# Designing a nanobody against a Campylobacter MmcQ/YjbR protein

The surface this nanobody covers is a mostly helical patch, bordered by loops, on a putative DNA-binding protein of the MmcQ/YjbR family from Campylobacter. Leucines lie there alongside polar and charged side chains.

Target sequence: MILEDILAHILTKYKVAPENIFVKHPGVSVFRHKISKKWFALLLSVKVEKIKYDDVDFDGTITLLNLKLPPGLIVLLTDNKTFLPAYHMNKRHWISINLDSPQINKGLVYDLIKQSFDLSLKEQEI

Starting nanobody: DVQLVESGGGLVQPGGSLRLSCAASESVRIVYSNAWYRQGPGEQRELVAVIFGSGHTFYADSVKGRFTISRDNAKNMVYLLMSNLRPEDTAVYYCNRLDSTPWGQGTQVTVSS

Co-folded model of the target and the binder:
Amino acid sequence: MILEDILAHILTKYKVAPENIFVKHPGVSVFRHKISKKWFALLLSVKVEKIKYDDVDFDGTITLLNLKLPPGLIVLLTDNKTFLPAYHMNKRHWISINLDSPQINKGLVYDLIKQSFDLSLKEQEI
Amino acid sequence: DVQLVESGGGLVQPGGSLRLSCAASESVRIVYSNAWYRQGPGEQRELVAVIFGSGHTFYADSVKGRFTISRDNAKNMVYLLMSNLRPEDTAVYYCNRLDSTPWGQGTQVTVSS
């Protein structure tokens, strides 16, 4: 449900569809700027045993949305439940959002996607 | 370019309160994400509080429970209510948007006996 809403939001707002560019990791979806091809979001599933996660009663798989954010904002957001240290990305510049978190809020996620999209775009300018 | 003007700083005793204000030089047609930063003597500027367009707020651990960021969209104003102030809160405070908006001059907050 929330995943479908997020995909529709990115497509409608930014005109970006998910791309599955990793042959060896077909479940990983990448969202890139159309011209520069810089990544601003990744969608993947991960087993909780492979990440720092503060729900000790859960040992299954969660769906992560990785976004690029300023380091100060990453520190402010990280709670090891909904906002996790980035999986497989530079932890100083990326954060993982647990889309299966009961505290997840679509409005906040949309704000963070905008921040990531704009940050990645600014890196191309000048 | 929009200009952001901070005000409301001053000298206050420990345990006191202040409300900082941030005014934009032009009418705001969209809801921005806004933030407060501070820079103490010899320190780097640090993010203290953020309010997203959605209304969600986040705070640095050093100020949680003492500081409150808020926004009045009708007046085009962003506020930082600071309570139970400590000497370590002494800094120049800056508001900004979470984008490339130029920094203002800031407003000095001094917490001293």
């Amino acid at each position: 449900m929330i995943l479908e809403d997020i995909l529709a939001h990115i497509l409608t707002k930014y005109k970006v569809a998910p791309e599955n560019i990793f042959v060896k990791h077909p479940g990983v979806s990448v969202f890139r700027h159309k011209i520069s091809k810089k990544w601003f979001a990744l969608l993947l599933s991960v087993k909780v045993e492979k990440i720092k996660y503060d729900d000790v009663d859960f040992d299954g798989t969660i769906t992560l949305l990785n976004l690029k954010l300023p380091p100060g904002l990453i520190v402010l957001l990280t709670d090891n439940k909904t906002f996790l240290p980035a999986y497989h990305m530079n932890k100083r510049h990326w954060i993982s959002i647990n889309l299966d978190s009961p505290q997840i809020n679509k409005g906040l996620v949309y704000d963070l996607i905008k921040q990531s999209f704009d940050l990645s775009l600014k890196e191309q300018e000048i | 370019d929009v200009q952001l003007v901070e005000s409301g700083g001053g000298l206050v005793q420990p345990g006191g309160s202040l409300r900082l204000s941030c005014a934009a030089s032009e009418s705001v047609r969209i809801v921005y994400s806004n933030a407060w930063y501070r820079q103490g003597p010899g320190e780097q500027r640090e993010l203290v509080a953020v309010i997203f367009g959605s209304g969600h707020t986040f705070y640095a651990d050093s100020v949680k429970g003492r500081f409150t960021i808020s926004r009045d969209n009708a007046k085009n104003m962003v506020y930082l209510l600071m309570s139970n102030l400590r000497p370590e809160d002494t800094a120049v405070y800056y508001c900004n948007r979470l984008d490339s908006t130029p920094w203002g001059q800031g407003t000095q907050v001094t917490v001293s006996s």

Each effect described here is judged from a predicted complex, so both structures and outcomes are computed, not measured. Numbering runs sequentially along each chain, not by an antibody scheme. Every mutant is made from, and compared with, the best design so far.

## 1. S33E, F52R and L98P

Problem: What happens when the starting binder takes S33E in CDR1, F52R in CDR2 and L98P in CDR3?

Solution: The modelled interface deteriorates sharply, and the mutant cannot be placed reliably on the target. Originally, binder Phe52 nestles against target Leu73, Leu108, Asp111 and Leu112, while binder Leu98 rests on target Gln115 and binder Ser33 grazes it. Arginine probably suits the leucine-rich site poorly, but the three swaps cannot be judged separately.

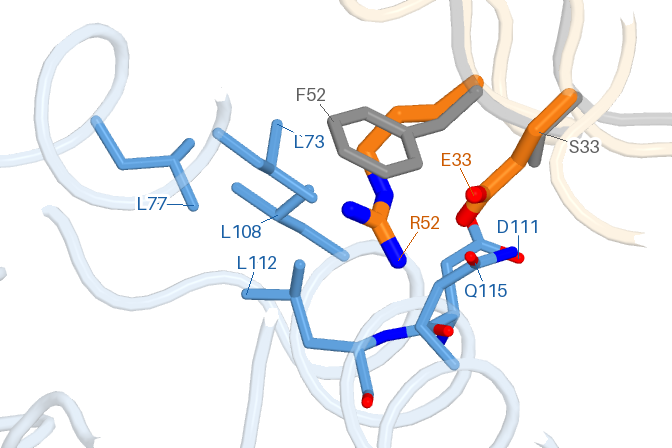
F52R and S33E, overlaid on the earlier pose near target Leu73, Leu108, Asp111 and Gln115, with old side chains gray, new ones orange and target residues blue. In every panel, a dashed line is a polar contact in that particular model; the description keeps to bonds found in a majority of the models.

## 2. F52H

Problem: What does F52H do on its own?

Solution: Again the modelled interface deteriorates severely, with no dependable binding arrangement. Histidine keeps a flat ring but is smaller and more polar than phenylalanine, so it probably makes a poor partner for the target's leucines.

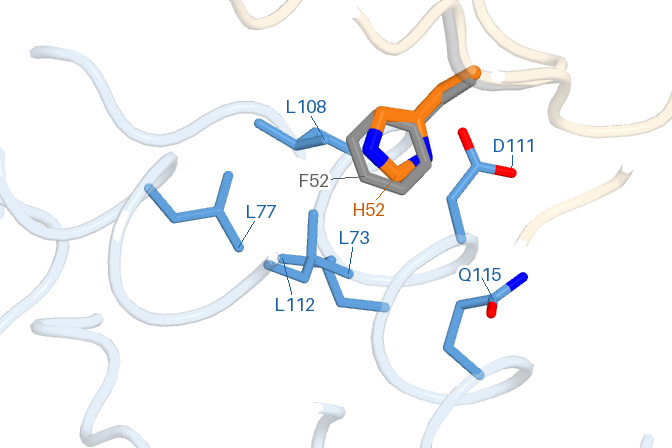
F52H, overlaid on the earlier pose near target Leu73, Leu108, Asp111 and Leu112.

## 3. L98I

Problem: Does the isomeric swap L98I in CDR3 matter?

Solution: Yes, the modelled interface improves. Binder Ile98 touches target Gln115 as leucine does, but neighbouring binder Asp99 gains contact with target Pro70 and a backbone hydrogen bond to target Lys122. Isoleucine branches closer to the backbone, which may settle the loop in a more useful position. This mutant becomes the best design so far.

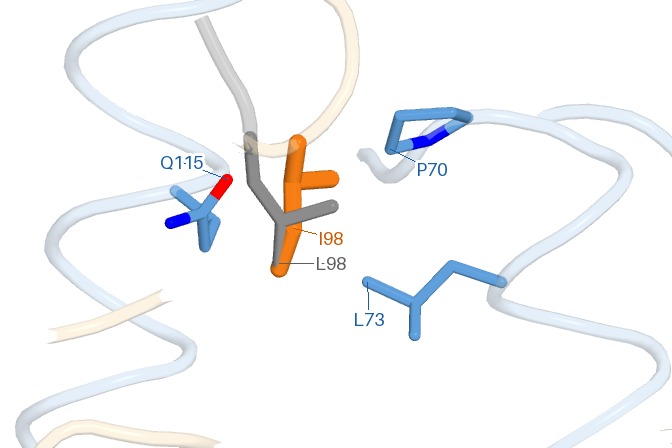
L98I with target Pro70, Leu73 and Gln115.

## 4. H56Y

Problem: How does the binder respond to H56Y in CDR2?

Solution: The modelled interface is essentially unchanged. Either ring lies against target Asn105 and Leu108, so the larger tyrosine finds no new partner. The swap is not kept.

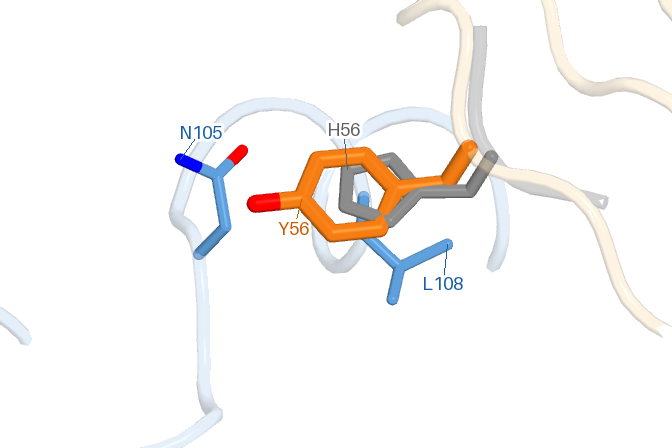
H56Y with target Asn105 and Leu108.

## 5. G53P

Problem: What follows from G53P, which stiffens the CDR2 backbone?

Solution: The modelled interface holds about steady. Binder Gly53 only brushes target Asp111, whereas proline sits against it. The ring fits, but the added contact brings no clear benefit, and glycine stays.

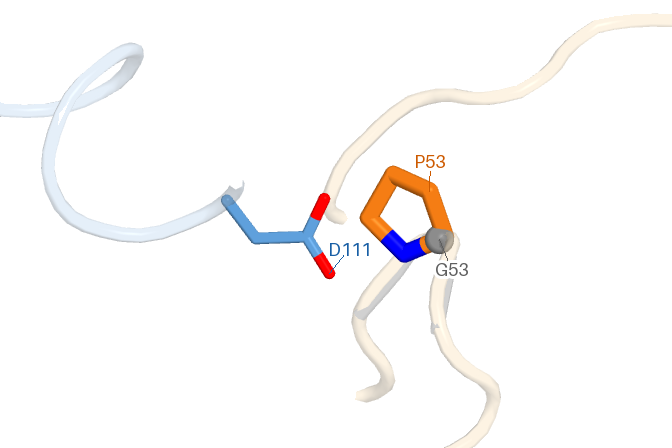
G53P with target Asp111.

## 6. F52R, Y59L and D99N

Problem: How does a mutant combining F52R and Y59L in CDR2 with D99N in CDR3 fare?

Solution: The modelled interface deteriorates drastically, leaving the binder's position uncertain. Beforehand, binder Tyr59 skims target Leu76, and binder Asp99 meets target Pro70 and Lys122. Replacing Phe52 with a charged side chain among leucines is the likeliest cause, as in mutant 1, though the other swaps may contribute.

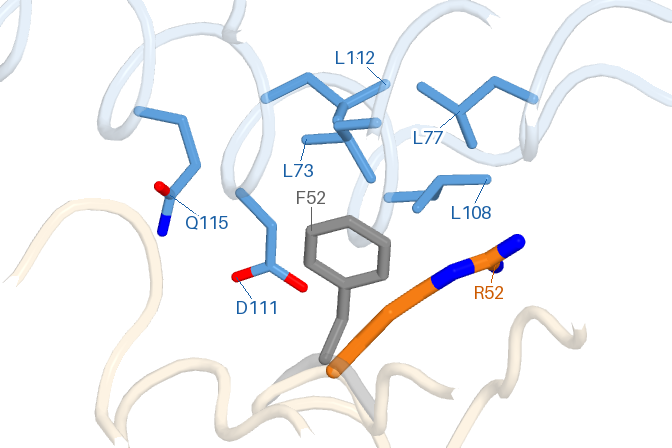
F52R, overlaid on the earlier pose near target Leu73, Leu108, Asp111 and Leu112.

## 7. N34R, G53P and H56Y

Problem: What happens when G53P and H56Y come together with N34R in CDR1?

Solution: Together they improve the modelled interface. Binder Pro53 again leans on target Asp111, and binder Tyr56 keeps histidine's contacts with target Asn105 and Leu108. Binder position 34 has no consistent target contact as asparagine or arginine. Since each CDR2 swap is neutral alone, the gain may reflect their combination or an indirect effect of Arg34; the contacts do not say which. All three enter the best design so far.

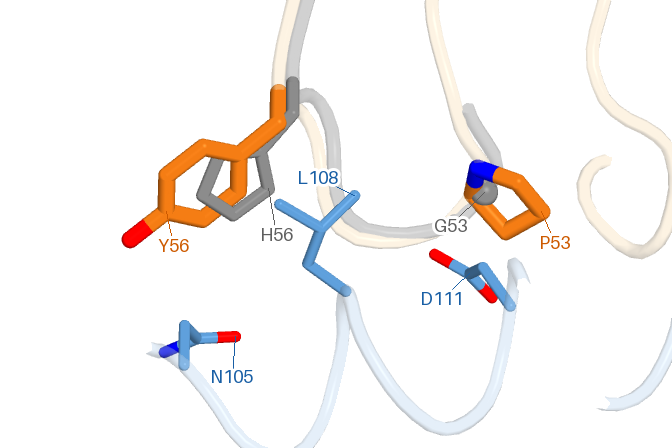
H56Y and G53P with target Asn105, Leu108 and Asp111.

## 8. P53R

Problem: What is the effect of placing a positive charge in CDR2 with P53R?

Solution: The modelled interface deteriorates. Binder Arg53 keeps proline's contact with target Asp111 and adds both a salt bridge and a backbone hydrogen bond to it, so the contacts do not explain the result. Perhaps immobilising and desolvating a long, charged side chain costs more than it returns. Pro53 stays.

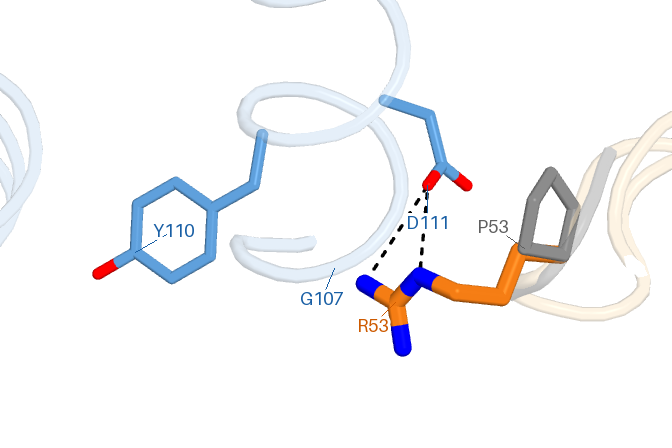
P53R with target Gly107, Tyr110 and Asp111.

## 9. F52V

Problem: How does the small, nonpolar replacement F52V perform?

Solution: A steep deterioration of the modelled interface follows, and no trustworthy placement emerges. Valine is hydrophobic, but probably too short to span target Leu73, Leu108 and Leu112 as binder Phe52 does.

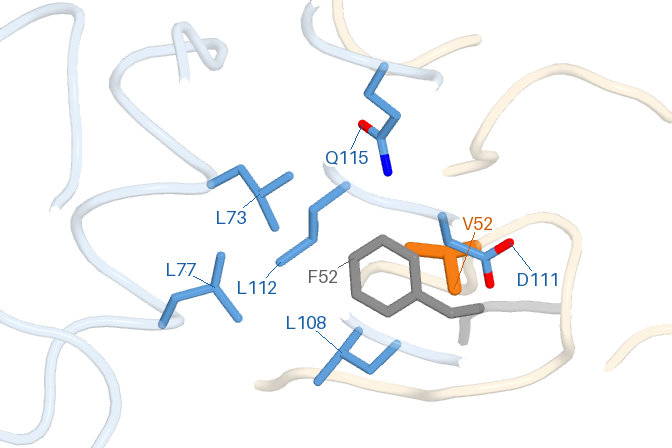
F52V with target Leu73, Leu108, Asp111 and Leu112.

## 10. S33N, F52L and F58W

Problem: What comes of S33N in CDR1 plus F52L and F58W in CDR2?

Solution: The modelled interface deteriorates greatly, and the binder has no reliable orientation. Binder Ser33 is peripheral, but Phe52 and Phe58 share the leucine patch, with Phe58 covering target Leu76, Leu77, Phe83 and Leu108. Leucine may underfill one site while tryptophan crowds the other, although neither swap is tested alone.

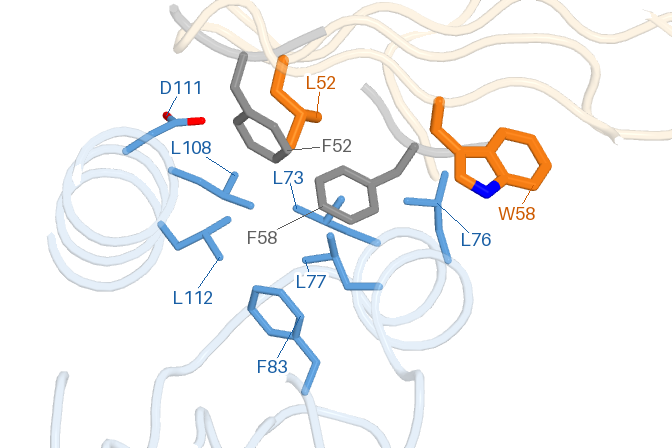
F52L and F58W with target Leu73, Leu76, Leu77, Phe83, Leu108 and Leu112.

## 11. F52Y

Problem: F52Y adds a single hydroxyl group to the binder. What is the result?

Solution: Even this makes the modelled interface deteriorate sharply. Binder Tyr52 still touches target Asp111 and Leu112, but loses Leu73 and Leu108 and instead contacts and hydrogen-bonds to Gln115. The hydroxyl seems to draw the ring toward a polar partner, at the expense of more valuable hydrophobic contact.

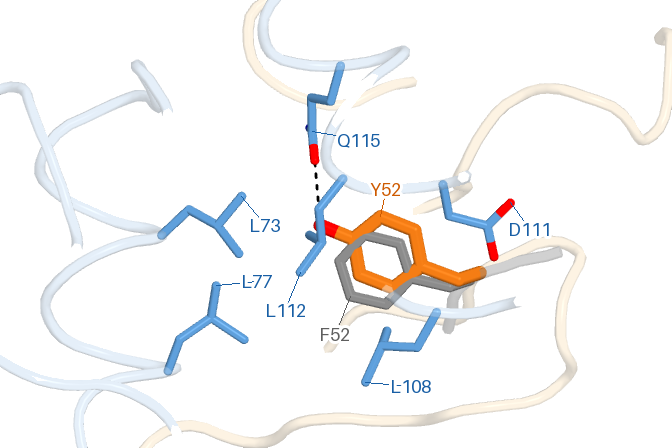
F52Y with target Leu73, Leu108, Asp111, Leu112 and Gln115.

## 12. S54Q, Y56W and Y59M

Problem: How does CDR2 respond to S54Q, Y56W and Y59M together?

Solution: The modelled interface deteriorates so far that the binder cannot be positioned with confidence. Beforehand, binder Ser54 fits against target Gly107 and hydrogen-bonds to target Asp111 through both backbone and side chain. Glutamine may be too long for that spot. Tryptophan beside target Asn105 and Leu108, or methionine near target Leu76, could also contribute.

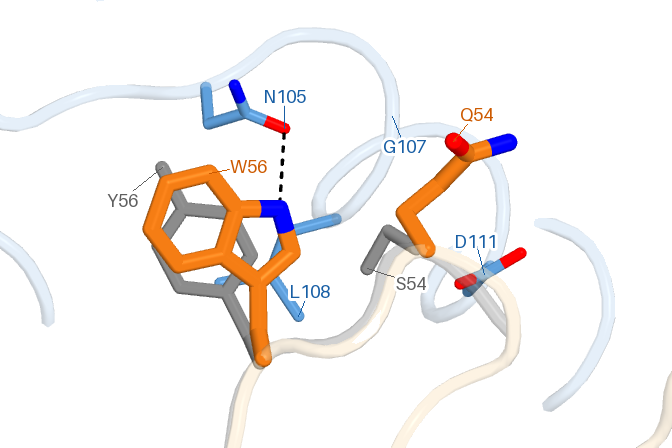
S54Q and Y56W with target Asn105, Gly107, Leu108 and Asp111.

## 13. I98L

Problem: With other swaps now in place, what does the reversal I98L do?

Solution: It makes the modelled interface deteriorate. Binder Ile98 here reaches target Pro70 as well as Gln115, while leucine reaches only Gln115. Isoleucine is thus preferred in two backgrounds, which points to side-chain shape, since the two residues match in size. Ile98 stays.

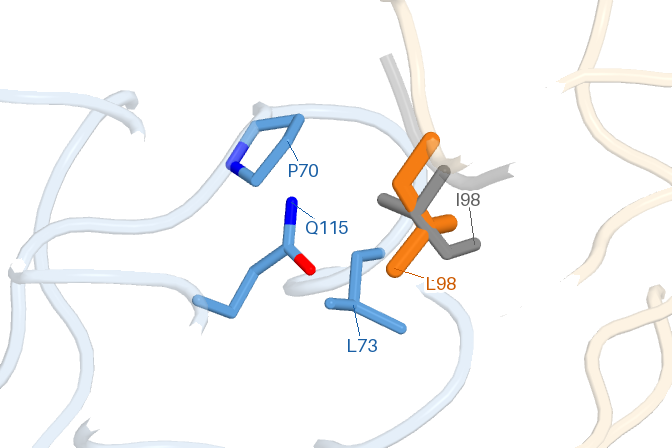
I98L with target Pro70, Leu73 and Gln115.

## 14. P53Y, Y56L and Y59I

Problem: What is the outcome of the CDR2 swaps P53Y, Y56L and Y59I?

Solution: The deterioration of the modelled interface is large. Binder Tyr53 only grazes target Asp111, where proline makes firm contact. Binder Leu56 still meets target Asn105 and Leu108, and position 59 remains marginal beside target Leu76. Binder Phe58, though unedited, loses target Phe83. The loop may have shifted, but no single swap can be blamed.

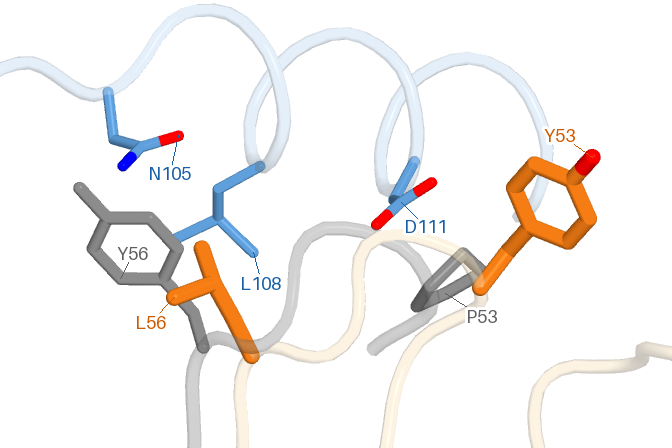
Y56L and P53Y with target Asn105, Leu108 and Asp111.

## 15. S54Y

Problem: S54Y keeps a hydroxyl but mounts it on a ring. How does this mutant fare?

Solution: The modelled interface deteriorates severely, with no convincing placement of the binder. Binder Ser54 approaches the target helix at Gly107, which has no side chain. Tyrosine probably cannot fit so close, or put its hydroxyl where serine bonds to target Asp111.

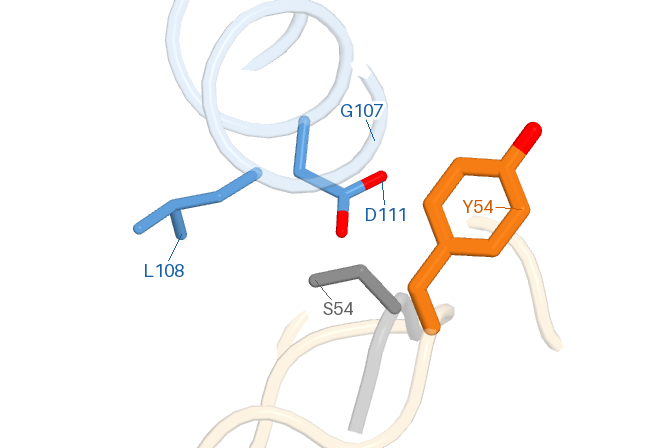
S54Y with target Gly107, Leu108 and Asp111.

## 16. S33A, S54A and D99P

Problem: What happens with S33A in CDR1, S54A in CDR2 and D99P in CDR3?

Solution: Here the modelled interface deteriorates heavily. Binder Ala54 keeps its contact with target Gly107 and its backbone bond to target Asp111, but lacks serine's side-chain bond. Binder Pro99 gives up aspartate's contact with target Pro70, and its backbone bond and salt bridge to target Lys122. Both Pro99 and Ala33 merely brush target Gln115, and binder Phe58 loses target Phe83. Several losses coincide, so their shares are unknown.

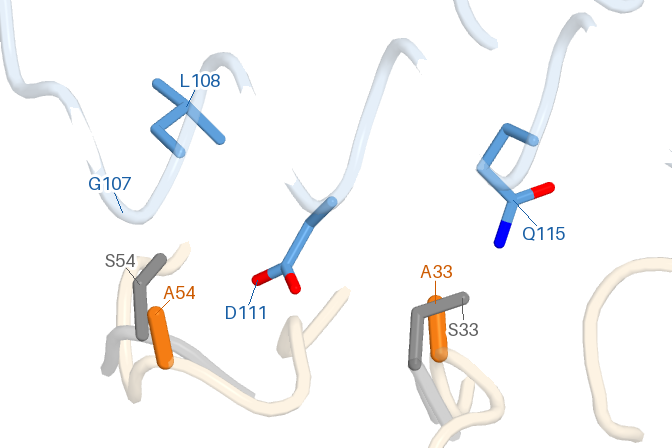
S54A and S33A with target Gly107, Leu108, Asp111 and Gln115.

## 17. S33D

Problem: What does an acidic side chain in CDR1, from S33D alone, do?

Solution: With this swap the modelled interface improves. Binder Ser33 hardly reaches target Gln115, but aspartate forms a hydrogen bond with it, plausibly because a carboxylate is a good acceptor for glutamine's amide. Binder Phe52 also gains contact with Gln115 and, unlike Tyr52 earlier, keeps its leucine partners. This is now the best design so far.

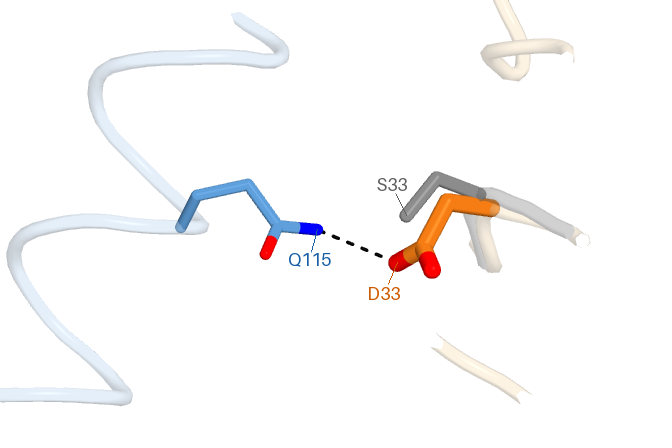
S33D with target Gln115.

## 18. V31I, F58A and D99G

Problem: How do V31I in CDR1, F58A in CDR2 and D99G in CDR3 affect the binder?

Solution: The modelled interface deteriorates. Binder Ala58 retains target Leu76 but loses Leu77, Phe83 and Leu108. Binder Gly99 keeps the backbone bond to target Lys122 but loses Pro70, and binder Ile31 lacks valine's faint contact with target Lys114. Binder Tyr56 also loses a hydrogen bond to target Asn105. Removing the Phe58 ring is a plausible main cause, though it is not isolated. None of these swaps is kept.

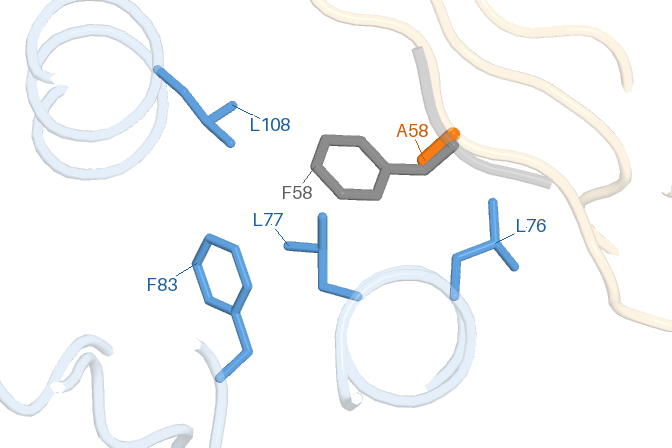
F58A with target Leu76, Leu77, Phe83 and Leu108.

## What this target wants from a binder

The best design overall is mutant 17, which carries S33D, N34R, G53P, H56Y and L98I. Its modelled interface improves greatly on the starting one and is predicted with confidence, though real binding is untested.

Final nanobody: DVQLVESGGGLVQPGGSLRLSCAASESVRIVYDRAWYRQGPGEQRELVAVIFPSGYTFYADSVKGRFTISRDNAKNMVYLLMSNLRPEDTAVYYCNRIDSTPWGQGTQVTVSS

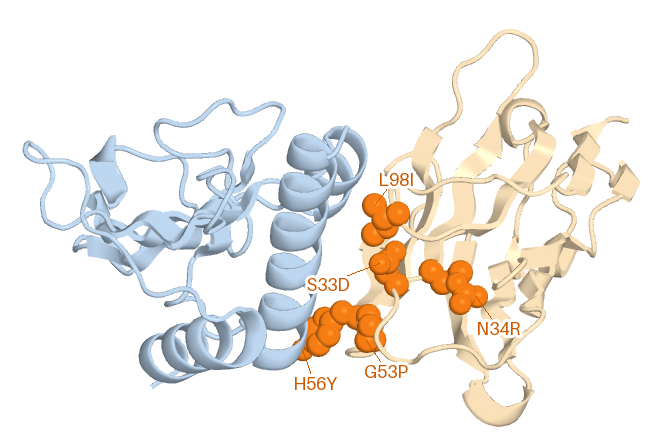
The final complex, with the target pale blue, the binder pale orange and side chains that differ from the start as orange spheres.

The predictions favor a hydrophobic core over target Leu73, Leu76, Leu77, Phe83, Leu108 and Leu112, covered mainly by binder Phe52 and Phe58, with help from framework Leu47. Position 52 needs phenylalanine: histidine, valine and tyrosine each fare far worse as single swaps. The case for Phe58 rests on its contacts and on combined swaps.

Around this core, the predictions favor a small hydrogen-bonding serine at binder position 54 for target Asp111, and aspartate at 33 for target Gln115. In CDR3 they favor isoleucine at 98, which lies against target Leu73 in the final model, with Asp99 reaching target Pro70 and Lys122. Binder Arg34, Pro53 and Tyr56 are supported as a group. Binder Arg97 sits near the like-charged target Lys114, a possible repulsion that no mutant tests.

The predictions argue against polar or smaller side chains at binder position 52, bulk at 54 and arginine at 53. A new hydrogen bond or salt bridge is not enough by itself: polar contacts appear most useful when they leave the fit over the leucine patch intact.